Designing a minibinder for RsfS

The target is the bacterial ribosomal silencing factor RsfS: MAKAEAHLALSRLDDPRRQAARARTRTGDPEATARRAAAAALEKKAGDVVLIDLRKHSSYADFLVVCSGTNDRQLEAIAEGVEKTLRESGERPIGSEGARGGRWVLLDFGDVVVHVFAEDERAYYDLEGLWSDAPVEHVGGSV

The starting minibinder is: SEEEELKKFAELYIKVAKKKGVENVPDAFLEMLFERYLAGKPVEFKSKKAQEIYKEFEKILSQ

A model of the two together, with the target as the first chain:
């Protein structure tokens, strides 16, 4: 068995604390939250904004919002815009992740998780392919 | 436990990815990949490098 470096903070899957935090927010409308996040991303000119509907495919979240930016400054602007817009509507993150270097930013709102990628990172990690059996909706169209 | 299995799963994937020059694999990816693995869903990446890593990783898991 190959040795692996231990630097994981893997607490989301079957994490009672996240499950409890998510349950406290479950009375909201996760589809509306996801669409609000997508609109905020589009306002910051995010590319290829999609909604992945996980309601029948995962216990992790109800929706993923996936989008991309073309450079580090835009990735930051998209993430900040989404967080600000959702916070202004009373929707607070329960967690966030992002490597220093800014190639993939994750904003966890419980029932909705927003992923902001650099374009080549998005192609590599291929979340739409990982969830290929879930409905995908493209938002905002032309970019 | 699932948490212990996830840690072993993730550590193996990270090791295989590092051998192929991919570092700093995000936790969110590993968690989603593990959930798909537990559900018995096939995973097929469009990226050639991601697919090569996943195939080697999957081969080791099946031992």
């Amino acid at each position: 068995m190959a040795k692996a470096e231990a630097h994981l903070a893997l607490s989301r899957l079957d994490d009672p604390r996240r499950q409890a935090a998510r349950a406290r927010t479950r009375t909201g409308d996760p589809e509306a939250t996801a669409r609000r996040a997508a609109a905020a991303a589009l306002e910051k000119k995010a590319g290829d904004v999609v909604l992945i509907d996980l309601r029948k495919h995962s216990s992790y979240a109800d929706f993923l919002v996936v989008c991309s930016g073309t450079n580090d400054r835009q990735l930051e602007a998209i993430a900040e815009g989404v967080e600000k817009t959702l916070r202004e509507s009373g929707e607070r993150p329960i967690g966030s992740e992002g490597a220093r270097g800014g190639r993939w930013v994750l904003l966890d709102f419980g029932d909705v998780v927003v992923h902001v990628f650099a374009e080549d990172e998005r192609a590599y990690y291929d979340l739409e392919g990982l969830w290929s059996d879930a409905p995908v909706e493209h938002v905002g169209g032309s970019v | 436990s699932e948490e212990e299995e996830l840690k072993k799963f993730a550590e193996l994937y990270i090791k295989v990815a590092k051998k192929k020059g991919v570092e700093n694999v995000p936790d969110a990816f590993l968690e989603m990949l593990f959930e798909r693995y537990l559900a018995g869903k096939p995973v097929e990446f469009k990226s050639k490098k991601a697919q090569e890593i996943y195939k080697e990783f999957e081969k080791i898991l099946s031992q």

Every structure and every change in binding described here is computed, not measured.

In the binder's second helix, M32 rests against target W104, L127, L130 and W131, while R36 contacts L130 and W131, hydrogen-bonds to the L130 backbone and forms a salt bridge with D133. Could M32V with R36Y boost affinity?

Prediction: No, binding likely falls sharply. No reliable pose emerges. Valine may be too short for this hydrophobic patch, and tyrosine cannot form the salt bridge.

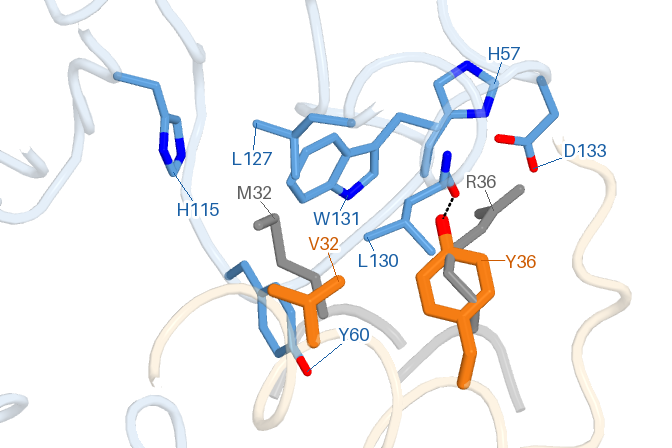
M32V and R36Y near target L127, L130, W131 and D133, with old side chains gray, new ones orange and target residues blue. Each close-up shows one of several predicted models, with close polar atoms joined by dashes; the description keeps to bonds found in a majority of the models.

Say we engineer in E11W and M32T, replacing a first-helix glutamate that grazes target E5 and that same methionine. Gain, loss or no real change?

Prediction: A large loss. The binder finds no convincing placement. Short, polar threonine plausibly suits the hydrophobic patch poorly, though the tryptophan could also be responsible.

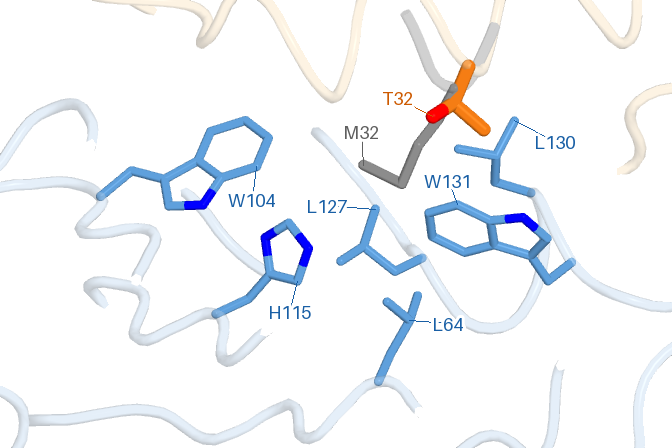
M32T near target W104, L127, L130 and W131.

In the binder's first helix, L6 leans on target L10 and Y13 brushes target Y124. With L6E and Y13H, would it lose grip?

Prediction: Yes, its grip would loosen. The pose shifts, binder H13 has no steady partner, and E6 lies against target A6, near E5. Trading a hydrophobic contact for neighboring negative charges may contribute.

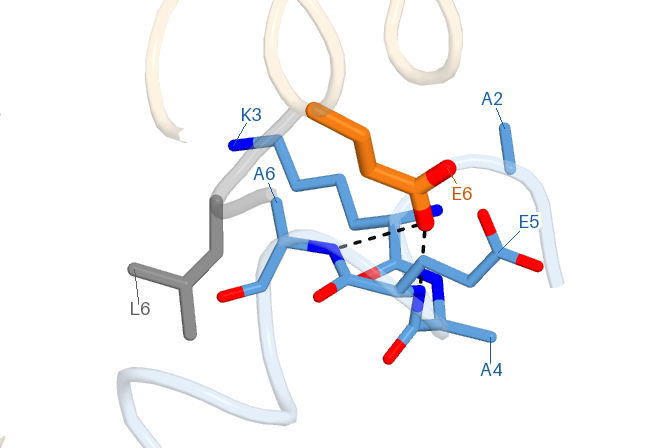
L6E near target E5 and A6, with the old binder laid onto the new pose.

Binder E2 sits near the like-charged target D14, and second-helix D27 touches target L10 near the acidic E97. Weaker or stronger: the binder with E2S and D27Q?

Prediction: Neither. Binder S2 hardly reaches D14, while Q27 and A28 make backbone hydrogen bonds to target E97. Removing these repulsions apparently buys little, and the starting design remains the current lead.

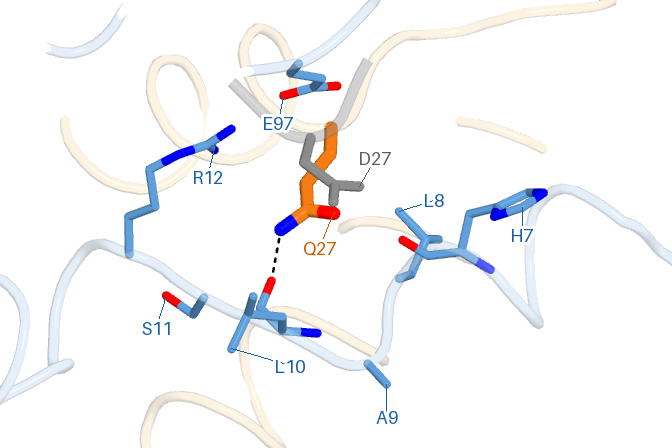
D27Q near target L10 and E97.

The next candidate combines E2K, V22M, F34Y and A50D. Binder E2 neighbors target D14, loop V22 and third-helix A50 both touch target Y124, and F34 has no lasting contact. How would you characterise the outcome?

Prediction: Severely impaired binding. The complex cannot be modelled with confidence. Crowding Y124 or putting a charge against its ring might explain this, but no substitution is isolated.

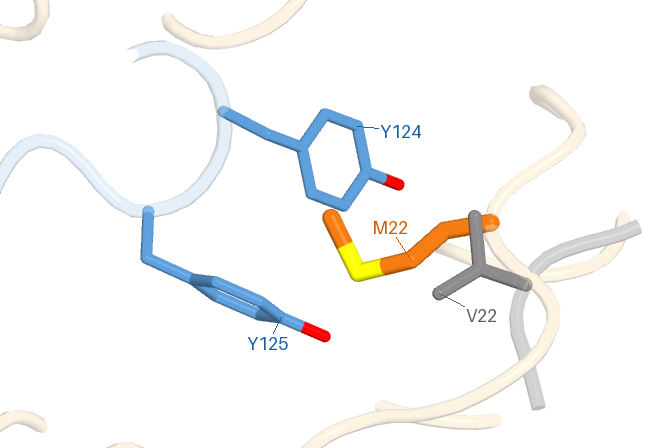
V22M near target Y124 and Y125.

Binder R36 pairs with target D133, and loop residue V43 lies against target L130. Could R36H with V43H strengthen binding?

Prediction: No, it likely reduces binding. Both histidines touch L130, and H36 keeps the backbone hydrogen bond and W131 contact. The salt bridge disappears, however, probably because histidine is shorter and mostly uncharged.

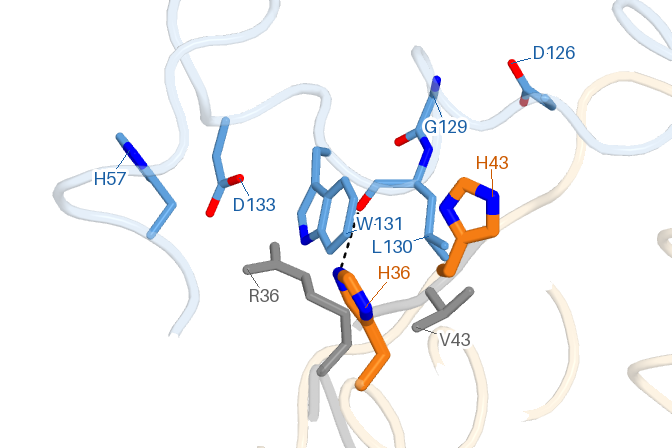
R36H and V43H near target L130, W131 and D133.

Say we introduce E44K and S47D into the binder's loop, where E44 skims target D126 and S47 touches target Y124. Gain, loss or no real change?

Prediction: Gain. Binder K44 lightly touches target D126 and G129, and D47 stays against Y124. Contacts change little, although lysine may suit the acidic D126 better than glutamate does. This candidate becomes the current lead.

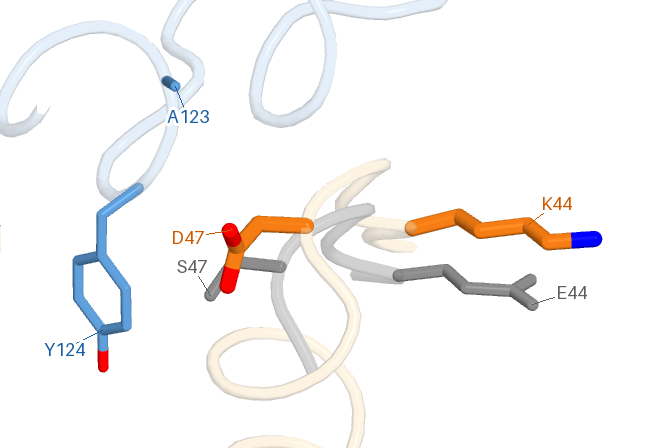
S47D and E44K, with target A123 and Y124.

Binder M32 occupies the hydrophobic patch, E35 hydrogen-bonds to target S58 and S59, R36 pairs with D133, and D47 touches Y124. With M32L, E35I, R36F and D47V, would the current lead lose grip?

Prediction: Yes, its grip would loosen greatly. No trustworthy pose remains. These hydrophobic side chains cannot supply the serine hydrogen bonds or the salt bridge, a plausible cost.

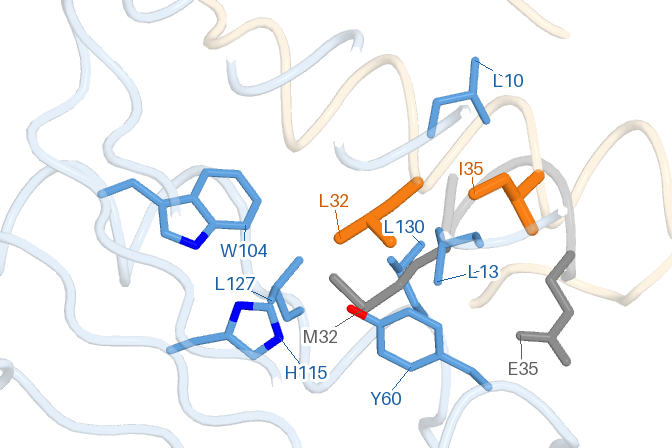
M32L and E35I near target L13, Y60, W104 and L130.

Binder R36 engages target L130, W131 and D133, while D47 rests on target Y124. Weaker or stronger: the binder with R36P and D47G?

Prediction: Much weaker. The model cannot settle on a complex. Proline removes the charge and may distort the second helix, while glycine may slacken the loop.

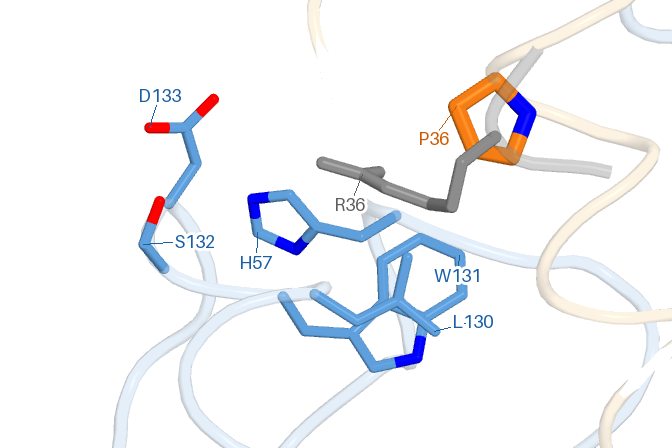
R36P near target L130, W131 and D133.

Now take D27K, L30M, E35Q and V43L. Binder D27 makes a backbone hydrogen bond to target E97, L30 has no steady partner, E35 bonds to S58 and S59, and V43 touches L130. How would you characterise the outcome?

Prediction: Impaired binding. Binder K27 keeps the backbone bond and M30 stays unengaged. Q35 gives up both serines for target L10, and L43 only grazes L130. Those lost contacts are the likeliest explanation.

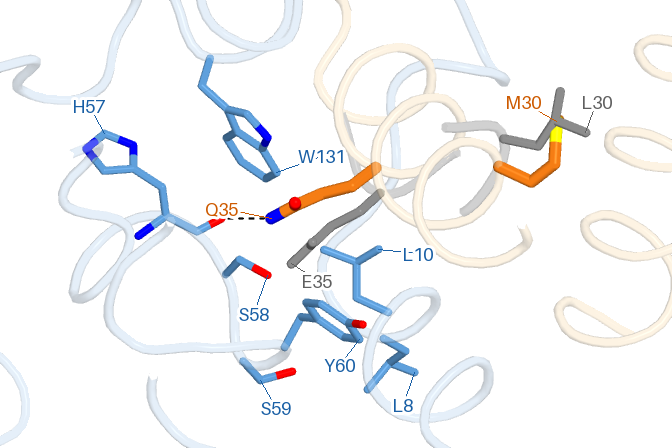
E35Q and L30M, with target L10, S58 and S59.

Binder R36 and V43 both contact target L130, with R36 also reaching W131 and D133. Could R36K with V43I boost affinity?

Prediction: No, binding likely drops. Binder K36 preserves the arginine's contacts, including the salt bridge, but I43 scarcely meets L130 and M32 loses touch with it. Poorer packing around that leucine may matter more than the lysine.

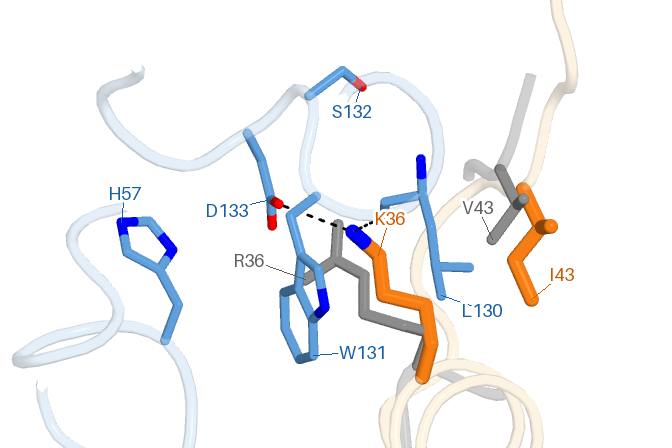
R36K and V43I near target L130, W131 and D133.

Say we make Y13Q and I14L in the first helix. In the current lead, Y13 hydrogen-bonds to target Y124 and I14 brushes target L8. Gain, loss or no real change?

Prediction: A large loss. No dependable pose is found. Losing the hydrogen bond or disturbing the binder's own packing could be responsible.

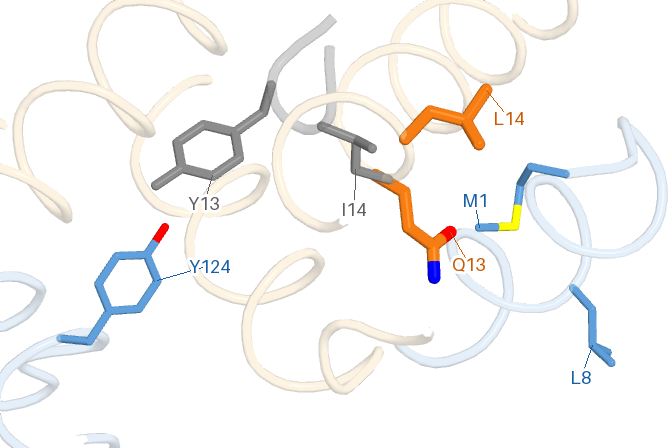
I14L and Y13Q near target L8 and Y124.

Binder K7, in the first helix, has no stable target contact, and A50 sits against target Y124. With K7R and A50G, would the binder lose grip?

Prediction: No, its grip would tighten. Binder R7 just reaches target L10, and G50 only skims Y124. Elsewhere, binder E35 gains target L13, while P42 and K44 engage target S132, so the benefit may be indirect. This becomes the current lead.

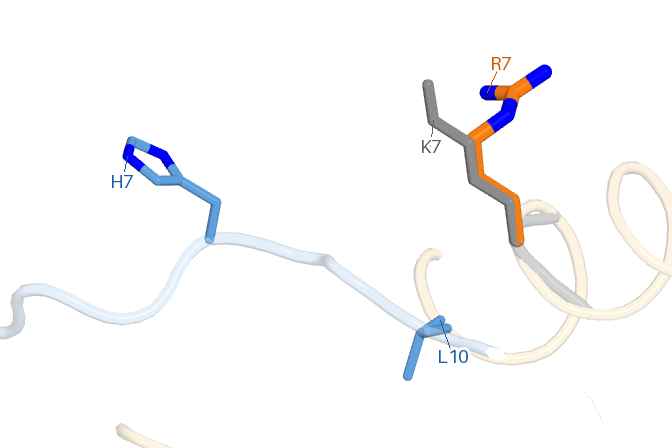
K7R near target H7 and L10.

Binder R7 grazes target L10, and D47 now lies against target A123 and Y124. Weaker or stronger: the binder with the reversions R7K and D47S?

Prediction: Much weaker. Binder K7 has no steady contact and S47 hardly touches either partner, although K49 gains target Y124. These modest changes do not explain so large a drop.

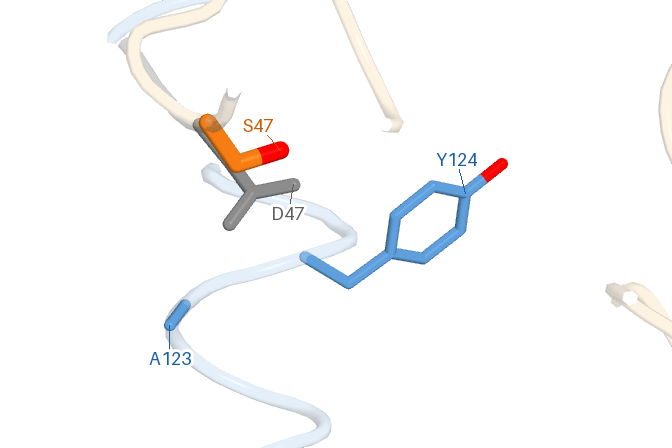
D47S near target A123 and Y124.

Consider L6E with R36W, where binder L6 contacts target L10 and S11, and R36 engages L130, W131 and D133. How would you characterise the outcome?

Prediction: Severely impaired binding. No credible complex forms in the model. Charge at a hydrophobic contact and a bulky ring in place of the salt bridge could both hurt.

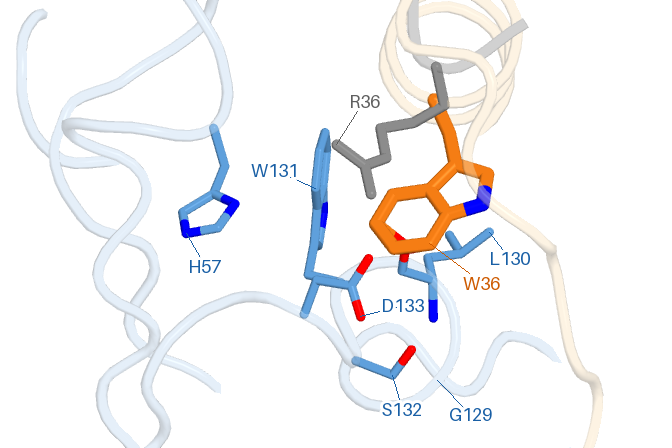
R36W near target L130, W131 and D133.

In the binder's loop, K41 brushes target D133, and the K46 backbone hydrogen-bonds to target D126. Could K41L with K46I improve binding?

Prediction: No, binding likely falls steeply. The binder cannot be placed reliably. Isoleucine could in principle keep a backbone bond, so altered loop shape or lost positive charge near these aspartates may be the cause.

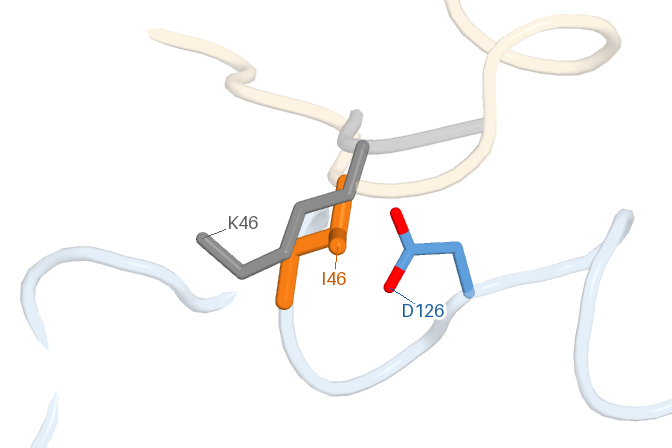
K46I near target D126.

Say we combine D27E, R36K, D47S and G50A. Binder D27 touches target L10 and bonds through its backbone to E97, R36 pairs with D133, D47 contacts A123 and Y124, and G50 skims Y124. Gain, loss or no real change?

Prediction: Gain. The pose shifts. Binder E27 spreads across target A9, L10, L13 and E97, probably helped by its extra length, and K36 retains the salt bridge. Binder S47 hydrogen-bonds to target A123 and D126, and A50 rests on Y124. Binder N24 adds backbone bonds to target W104 and Y125, while L6 loses L10, Y13 its bond to Y124, and F29 its W104 contact. R36K and D47S both appear in earlier losses, so context seems to matter and no single substitution earns the credit. This becomes the current lead.

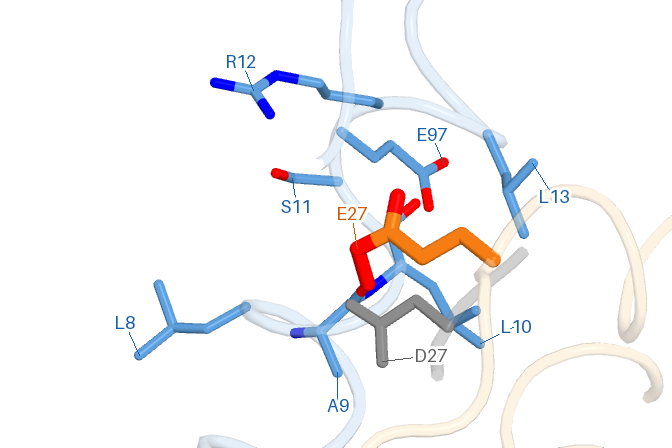
D27E near target A9, L10, L13 and E97.

That candidate is the best overall, predicted to bind far better than the start, with a confidently modelled interface. It carries K7R, D27E, R36K and E44K: SEEEELRKFAELYIKVAKKKGVENVPEAFLEMLFEKYLAGKPVKFKSKKAQEIYKEFEKILSQ

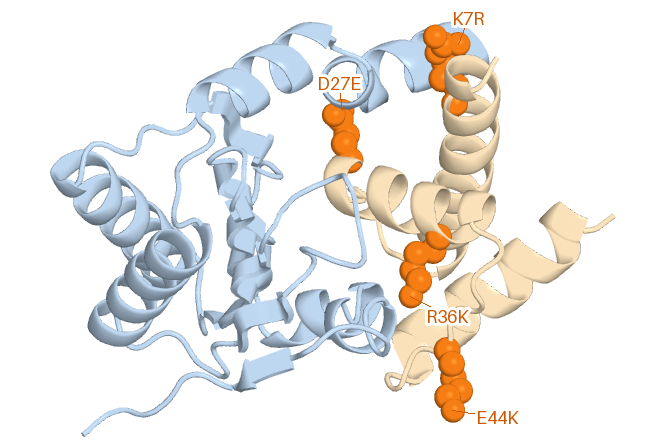
The final complex, with the target pale blue, the binder pale orange and side chains that differ from the start as orange spheres.

The predictions favor a hydrophobic center with well-placed polar partners around it. Binder F29, M32, V43 and F45 cover the target surface formed by Y60, L64, Y125, L127, L130 and W131, and every candidate replacing M32 or V43 fares worse. Position 36 favors a long, positive side chain, arginine or lysine, for target D133, and position 35 favors glutamate for target S58 and S59.

At the edges, binder E27 and R7 meet target L10, while V22, A50 and I53 give target Y124 nonpolar company. The binder loop supplies hydrogen bonds to target D126 through K46 and S47, with lysine favored at nearby position 44.

The predictions argue against rings or proline at binder position 36, short side chains at 32, glutamate at 6, aspartate at 50 and hydrophobic replacements for K41 and K46. Because substitutions always come in groups here, these preferences remain inferences.